The target is a bulb-type lectin domain-containing protein from Epidendroideae.

Target sequence: MASFFSSSSSATILLLLTLGLTTSYLSTLAAANNRLNTGESLHAFESLSYGQYVLLLRKHCLLFFENGNTEIWKVEGEGLFCTLTMQSDGNLVMHEGTDPNGKVVWASNTYQPNPTNDYYLLVTNQVAIYDGQNNAIWVNGNKVVR

Starting minibinder sequence: DELKRRIRELLNEISKKIFREPELYSEEIIFLLYEVGEVIEKSENLEEALRLAEAFLRFVRGEEGAEEELRRAFEEVKRKV

Predicted structure:
Amino acid sequence: MASFFSSSSSATILLLLTLGLTTSYLSTLAAANNRLNTGESLHAFESLSYGQYVLLLRKHCLLFFENGNTEIWKVEGEGLFCTLTMQSDGNLVMHEGTDPNGKVVWASNTYQPNPTNDYYLLVTNQVAIYDGQNNAIWVNGNKVVR
Amino acid sequence: DELKRRIRELLNEISKKIFREPELYSEEIIFLLYEVGEVIEKSENLEEALRLAEAFLRFVRGEEGAEEELRRAFEEVKRKV
Repeated sequence: MASFFSSSSSATILLLLTLGLTTSYLSTLAAANNRLNTGESLHAFESLSYGQYVLLLRKHCLLFFENGNTEIWKVEGEGLFCTLTMQSDGNLVMHEGTDPNGKVVWASNTYQPNPTNDYYLLVTNQVAIYDGQNNAIWVNGNKVVR
Repeated sequence: DELKRRIRELLNEISKKIFREPELYSEEIIFLLYEVGEVIEKSENLEEALRLAEAFLRFVRGEEGAEEELRRAFEEVKRKV
């Protein structure tokens, strides 16, 4: 009787490991989309896309938003490479290197006085920051004026 | 359009692996990412660019033989320029 439960435990452990790998794989595929949630980051040569619309972080801290071959908006930062982070305070910040608390190279300057930690960057026919009620607070480089 | 999307997905995976794994993070791999990424962006032959991105992913995964495959794929794209 004990050997059956041991065998079942081993099979259960293997199944959990494979489910974990599958879940990780599916999460990776989902992250390759058009949205950057609070706490998430883009690194060099990572992108968000929606059809032909692409937000790409290039070498030397160049952040580029284009439709096919047409530039819509860009940031020309300084540095070897940067990390772009959607922060919990509503600010979109590009930092030098891999440290999301490092030297600020550029920011959207959209921090909110009463942050709700549910902001997101979304790429469609525009690149925009939304709050948790889906109100745009920033579009294509410009704060949304109320 | 589908080839460009697949290439972007591969570059996303490559970059996430490099920057989320401290043991892979080095000045040499960052420089290689820049060289490969720039060549891919400038390429007019998306099938060759796709092969280069695939070879680079296998290389950052540490797969046997991947360095030689990467070298060949990189030279193939560069010859067209």

All structures and binding effects described here are computed predictions rather than measurements.

Round 1 makes the binder substitutions Y25S/E38P, and the pair is predicted to diminish binding sharply. In the parent, meaning the best design so far, loop residue Y25 rests against target F81 and T98, while E38 on helix 2 forms a salt bridge with target K59. The variant cannot be placed reliably on the target. Serine removes an aromatic ring, and proline removes a charge and tends to break helices, so either could be responsible. The starting design remains the parent.

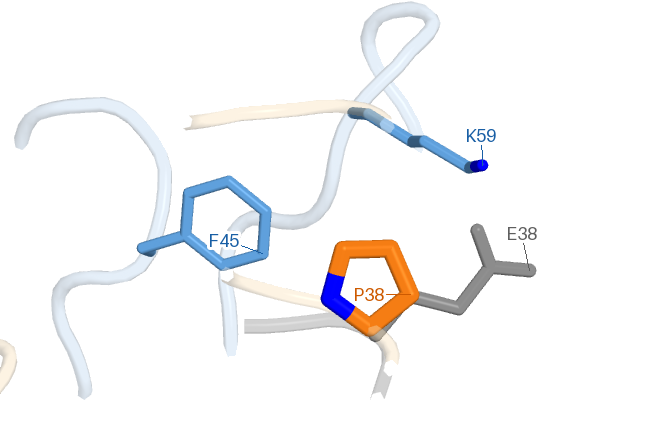
Binder substitution E38P near target F45 and K59, with the old side chain in gray, the new one in orange and target residues in blue. These views use one predicted model apiece and draw its polar contacts as dashes; a bond that most other predictions lack is treated as absent in the text.

Round 2 tries E38D, which scores about level with the parent. Aspartate is one methylene shorter than glutamate but still touches target K59 and pairs with its charge. The binder shifts, and the backbone of its K16 loses a hydrogen bond to target E46. Either acid apparently serves in this setting, and the parent is unchanged.

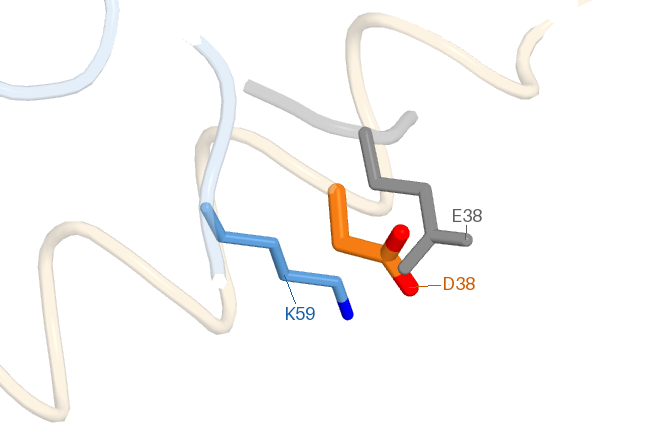
Binder substitution E38D beside target K59.

In round 3, K16E/F19M is strongly disfavored by the calculation. Both positions lie on helix 1, where K16 forms a salt bridge with target E46 and F19 nestles among target H43, A44, F81 and T98. No dependable binding mode emerges for the variant. Reversing the charge would set one acid against another, and flexible methionine may fill the ring's site poorly, but these effects cannot be separated. Neither substitution is kept.

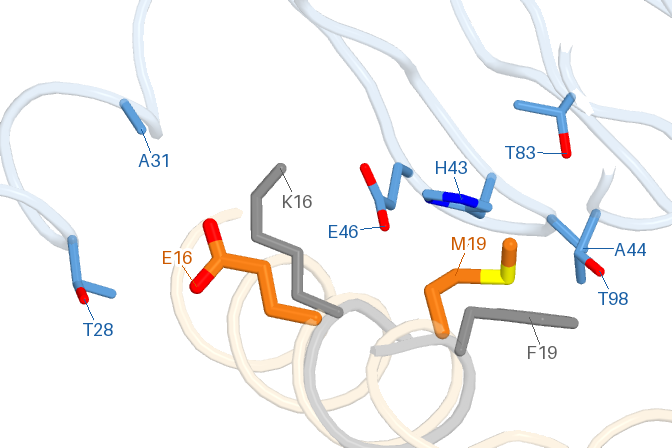
K16E/F19M laid onto the parent's pose, with target residues including H43, A44, E46 and T98.

Round 4 introduces R8T/F19Q, which is expected to reduce affinity greatly, and is discarded. On helix 1 of the parent, R8 lies against target V54. Threonine has much less reach, and glutamine puts a polar amide where F19 met a partly aromatic target patch. Lost nonpolar packing is a reasonable inference, although the variant's placement is too uncertain to show new contacts.

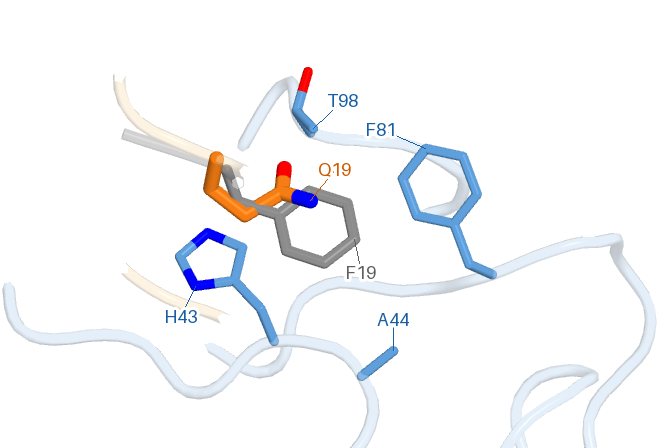
F19Q laid onto the parent's pose, with target H43, A44, F81 and T98.

Round 5 tests Y34F on helix 2, and it is predicted to boost binding. The tyrosine contacts target F45, K59, L80 and F81 and hydrogen-bonds to the backbone of the latter two. Phenylalanine keeps those neighbors without the hydrogen bonds. The binder also shifts: its Y25 leaves target F81 and T98, while its E38 meets target F45 and switches its salt bridge from target K59 to R58. Burying a hydroxyl means stripping away its water, and in this largely hydrophobic site the hydrogen bonds may not repay that cost. The Y34F variant becomes the parent.

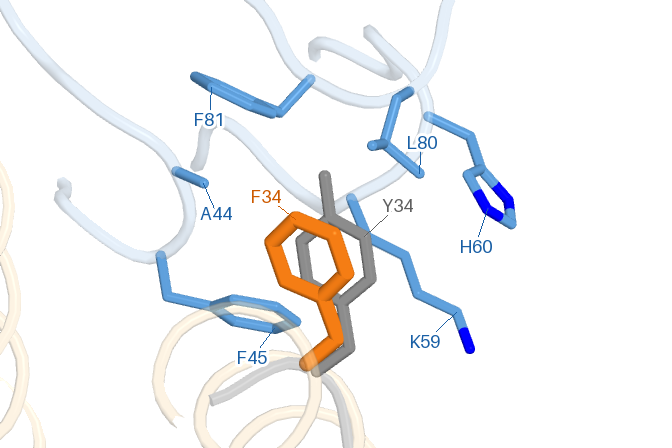
Binder substitution Y34F among target A44, F45, K59, H60, L80 and F81.

With G37I, round 6 scores far below the new parent. Binder G37, on helix 2, only grazes target F45, and the isoleucine variant finds no well-defined position on the target. A glycine at an interface can look like a gap to fill, but here it probably lets the helix approach closely. The glycine stays.

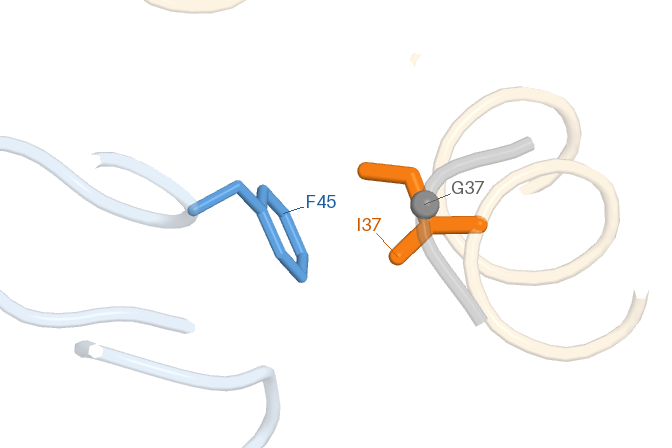
Binder substitution G37I next to target F45.

Round 7 makes R8F, which is predicted to destabilize the complex considerably. Phenylalanine touches target V54, just as arginine did. Elsewhere, binder E38 leaves target F45 and trades its salt bridge with target R58 for one with K59, while binder E41 picks up R58. These exchanges do not readily explain so large a loss. The parent retains R8.

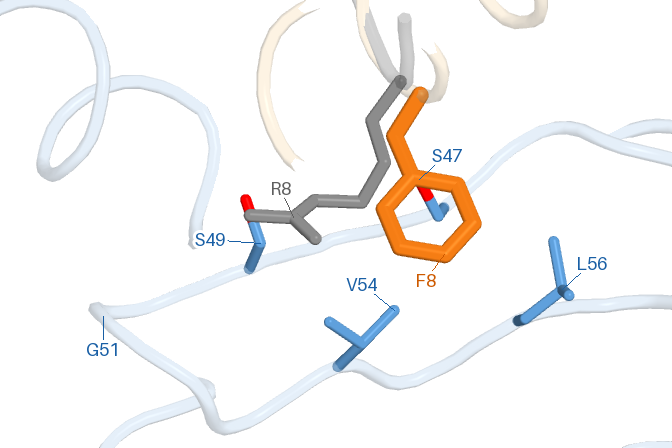
Binder substitution R8F with target S47, S49, G51, V54 and L56.

Round 8 combines N12E/E38D, and the calculation heavily disfavors the result. In the parent, N12 on helix 1 lies against target E46 and hydrogen-bonds to the backbone of target S47, while binder E38 pairs with target R58. The variant yields no trustworthy model of the complex. A longer, negatively charged side chain beside target E46 is a plausible cause, but E38D was tested alone only on an earlier parent, so the blame is uncertain. Both are dropped.

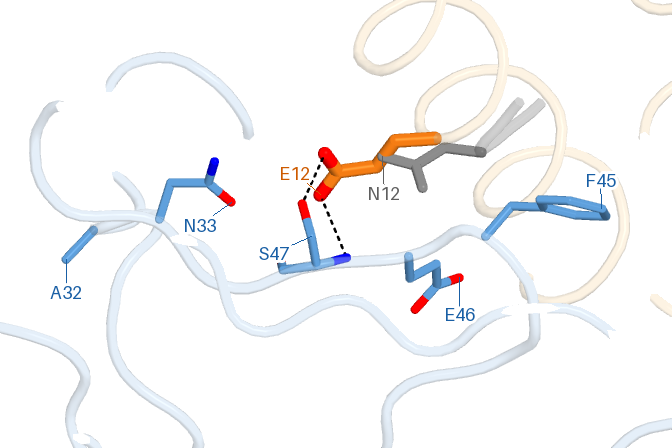
Binder substitution N12E with target A32, N33, F45, E46 and S47.

In round 9, E38Y is expected to reduce affinity substantially. Tyrosine still touches target K59, but the glutamate's contact with target F45 and its salt bridge to target R58 are gone. The adjacent basic residues R58 and K59 seem to call for a negative partner, which a bulky neutral ring cannot supply. The parent stands.

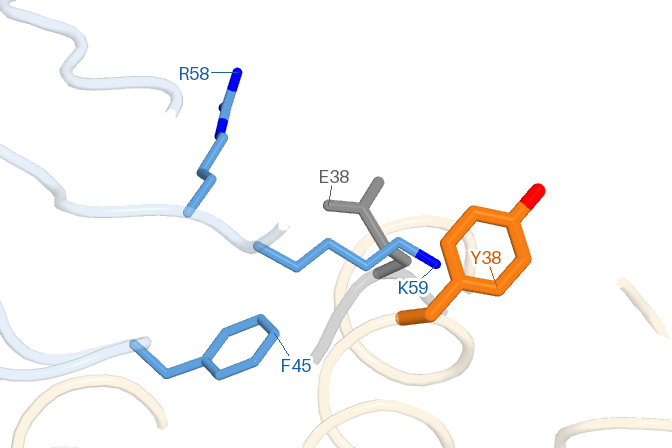
Binder substitution E38Y with target F45, R58 and K59.

Round 10 brings K16N/F34G, predicted to diminish binding severely. The parent's K16 hydrogen-bonds through its backbone to target E46, and its F34 sits among target F45, K59, L80 and F81. How the variant would dock is unresolved. Glycine removes the whole ring and may loosen helix 2, which could account for the result, though K16N may contribute too. The pair is set aside.

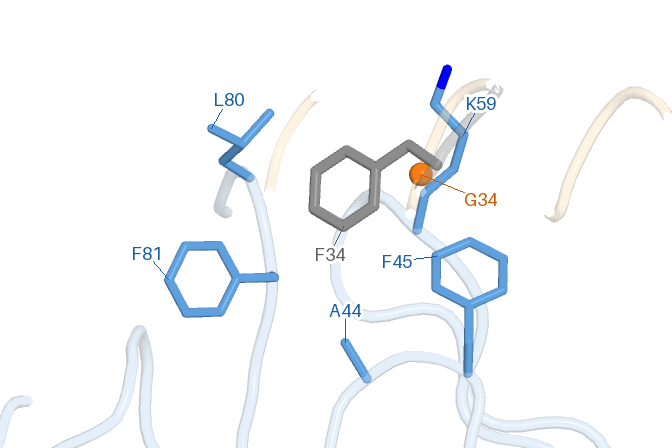
Binder substitution F34G with target A44, F45, K59, L80 and F81.

Round 11 tries K4R/E38D, which is expected to enhance affinity. Position 4, on helix 1, has no persistent target contact as either lysine or arginine. At binder position 38, the shorter acid gives up target F45 and R58 and forms a salt bridge with target K59. Meanwhile binder R20 gains hydrogen bonds to target H43 and the backbone of target S41, plus a salt bridge to target E46. This polar network may explain the gain, but neither substitution can be credited alone. Both join Y34F in the parent.

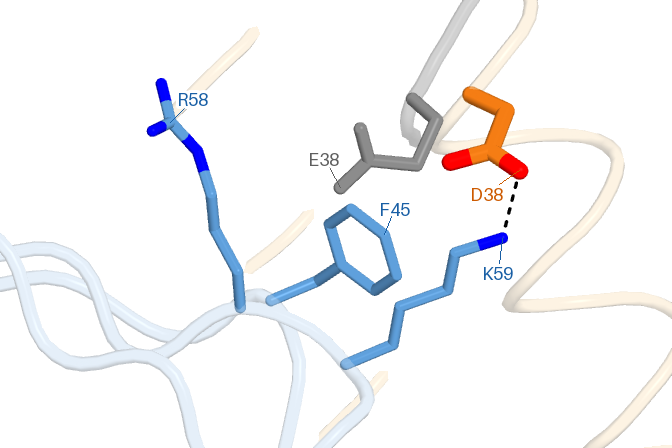
Binder substitution E38D with target F45, R58 and K59.

Round 12 restores the original tyrosine with F34Y and scores far below the parent. The ring still meets target F45, K59 and L80 and adds a hydrogen bond to the L80 backbone, but it loses target F81. In agreement with round 5, the site appears to suit a wholly nonpolar ring, so an added hydrogen bond need not be an improvement. F34 is retained.

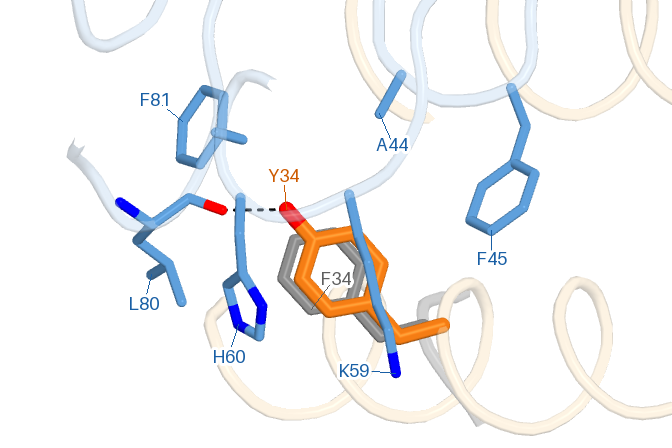
Binder substitution F34Y with target A44, F45, K59, H60, L80 and F81.

In round 13, S15A on helix 1 is disfavored by the calculation. Serine hydrogen-bonds to target E46 and the backbone of target A44, whereas alanine merely rests against target F45 and E46. Some contacts appear elsewhere, but binder F19 loses target A44 and F81, and binder R20 loses its hydrogen bond to target H43. Unlike the hydroxyl at binder position 34, this one seems to earn its place, perhaps by holding helix 1 in register. The serine stays.

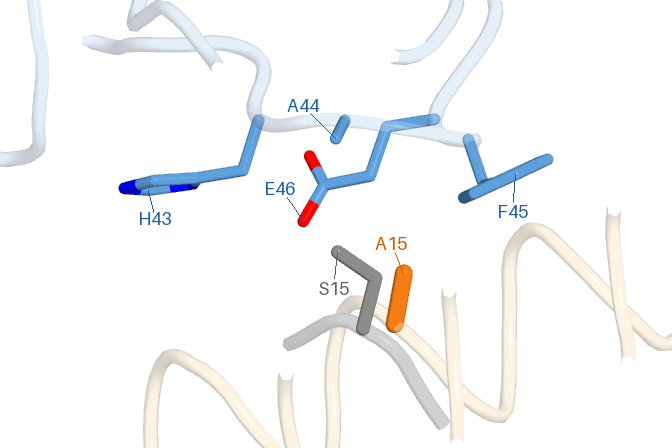
Binder substitution S15A with target H43, A44, F45 and E46.

Round 14 makes N12Q/F34Y, which is predicted to destabilize the complex markedly. Glutamine loses the asparagine's hydrogen bond to the target S47 backbone and finds no lasting replacement. Tyrosine again bonds to the target L80 backbone and loses F81, now touching target H60 as well. The binder shifts, separating its R8 from target V54 and breaking the hydrogen bonds of its S15. Because F34Y was very costly alone, the share due to N12Q is unknown. Neither is carried forward.

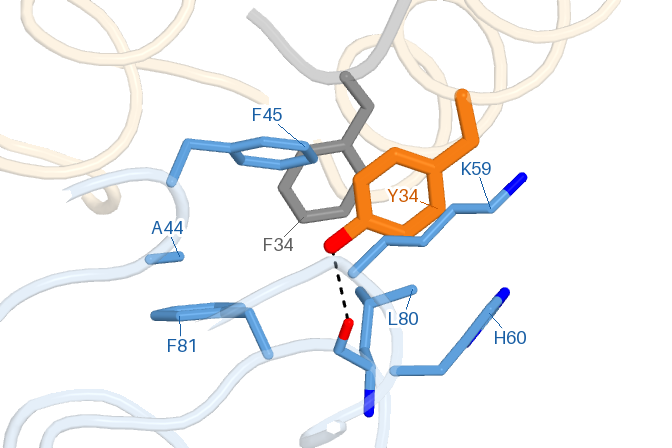
Binder substitution F34Y amid target A44, F45, K59, H60, L80 and F81.

Round 15 tests I29K on helix 2, and the calculation favors it. Neither isoleucine nor lysine makes sustained contact with the target. Elsewhere, binder N12 adds a hydrogen bond to target S47 and binder F34 reaches target A44, while binder Y25 loses a contact it had regained with target F81. The effect is presumably indirect, and the contacts do not reveal how lysine produces it. I29K enters the parent.

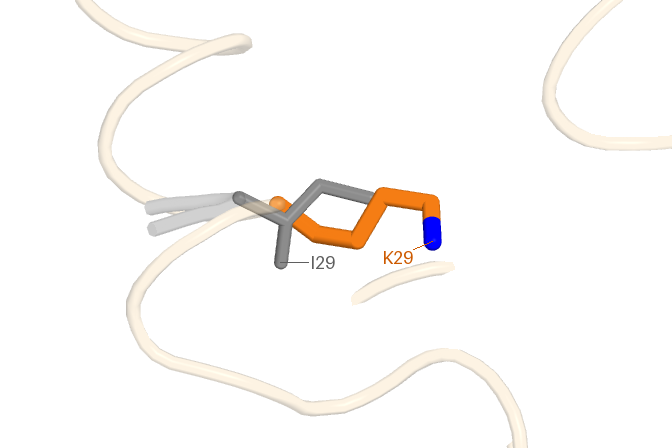
Binder substitution I29K, with no target residue close enough to be drawn.

Round 16 introduces F19W/Y25K, expected to reduce affinity by a wide margin. Tryptophan keeps target H43 and F81 and hydrogen-bonds to the target A44 backbone, but no longer packs against A44 or T98. Lysine in the loop also gives up the tyrosine's contact with target T98. The binder moves, and its R8 leaves target V54 to pair with target E66, close to the like charge of target R58. An oversized ring, a lost loop contact or both may drive this rearrangement. The parent is unchanged.

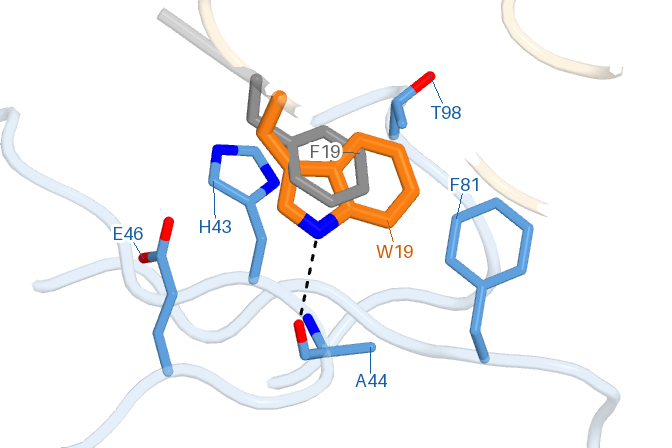
F19W with the parent binder laid onto the new pose, showing target H43, A44, E46, F81 and T98.

In round 17, G37M scores far below the parent and is not adopted. Methionine makes fuller contact with target F45 than glycine does, yet binder N12 loses a hydrogen bond to target S47, and binder R20 loses its links to target S41 and E46. Taken with G37I, this suggests that bulk here, whether branched or flexible, disturbs the seating of the binder.

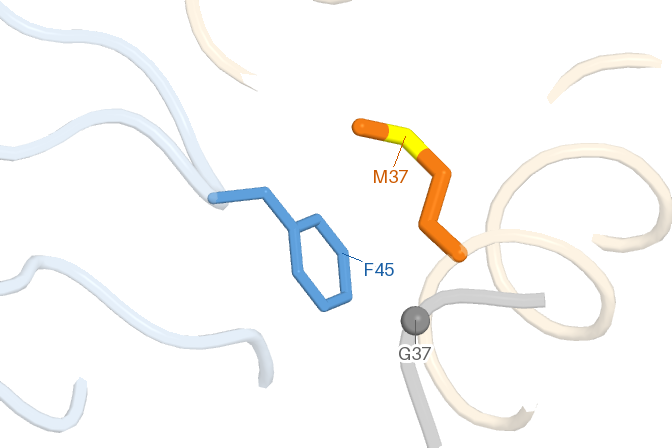
Binder substitution G37M next to target F45.

The best design overall is the one from round 15. It carries K4R/I29K/Y34F/E38D, is predicted to bind far better than the starting design, and has a confidently modelled interface.

Final sequence: DELRRRIRELLNEISKKIFREPELYSEEKIFLLFEVGDVIEKSENLEEALRLAEAFLRFVRGEEGAEEELRRAFEEVKRKV

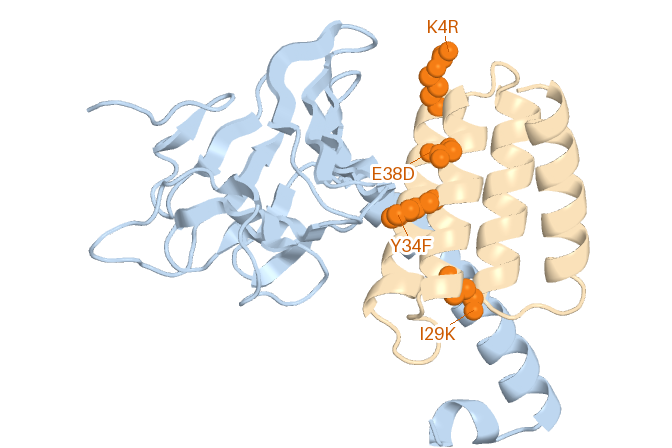
The whole final complex, with the target in pale blue, the binder in pale orange and side chains that differ from the start as orange spheres.

The predictions favor a binder that covers target F45 and F81 with nonpolar side chains. Phenylalanine is preferred at binder positions 19 and 34, supported by I30 and L33, which were never varied. Glycine at binder position 37 appears to leave the room that target F45 needs.

Around this core, the favored design places polar groups precisely. Binder N12, S15 and R20 hydrogen-bond along the target stretch from S41 to S47, and all contact target E46. Binder acids D38 and E41 pair with target K59 and R58, respectively, while binder R8 lies against target V54 and binder Y25 against target T98. Lysine is favored at binder position 29 without a direct contact, and R4 is supported only in combination with D38.

On the binder, the calculations argue against a hydroxyl on the ring at 34, bulk at 37, an aromatic ring in place of the charge at 8 or 38, and loss of the serine hydroxyl at 15. Less certainly, because the evidence comes from paired substitutions, they also disfavor replacing F19, putting proline in helix 2, and placing acids at 12 or 16, opposite target E46.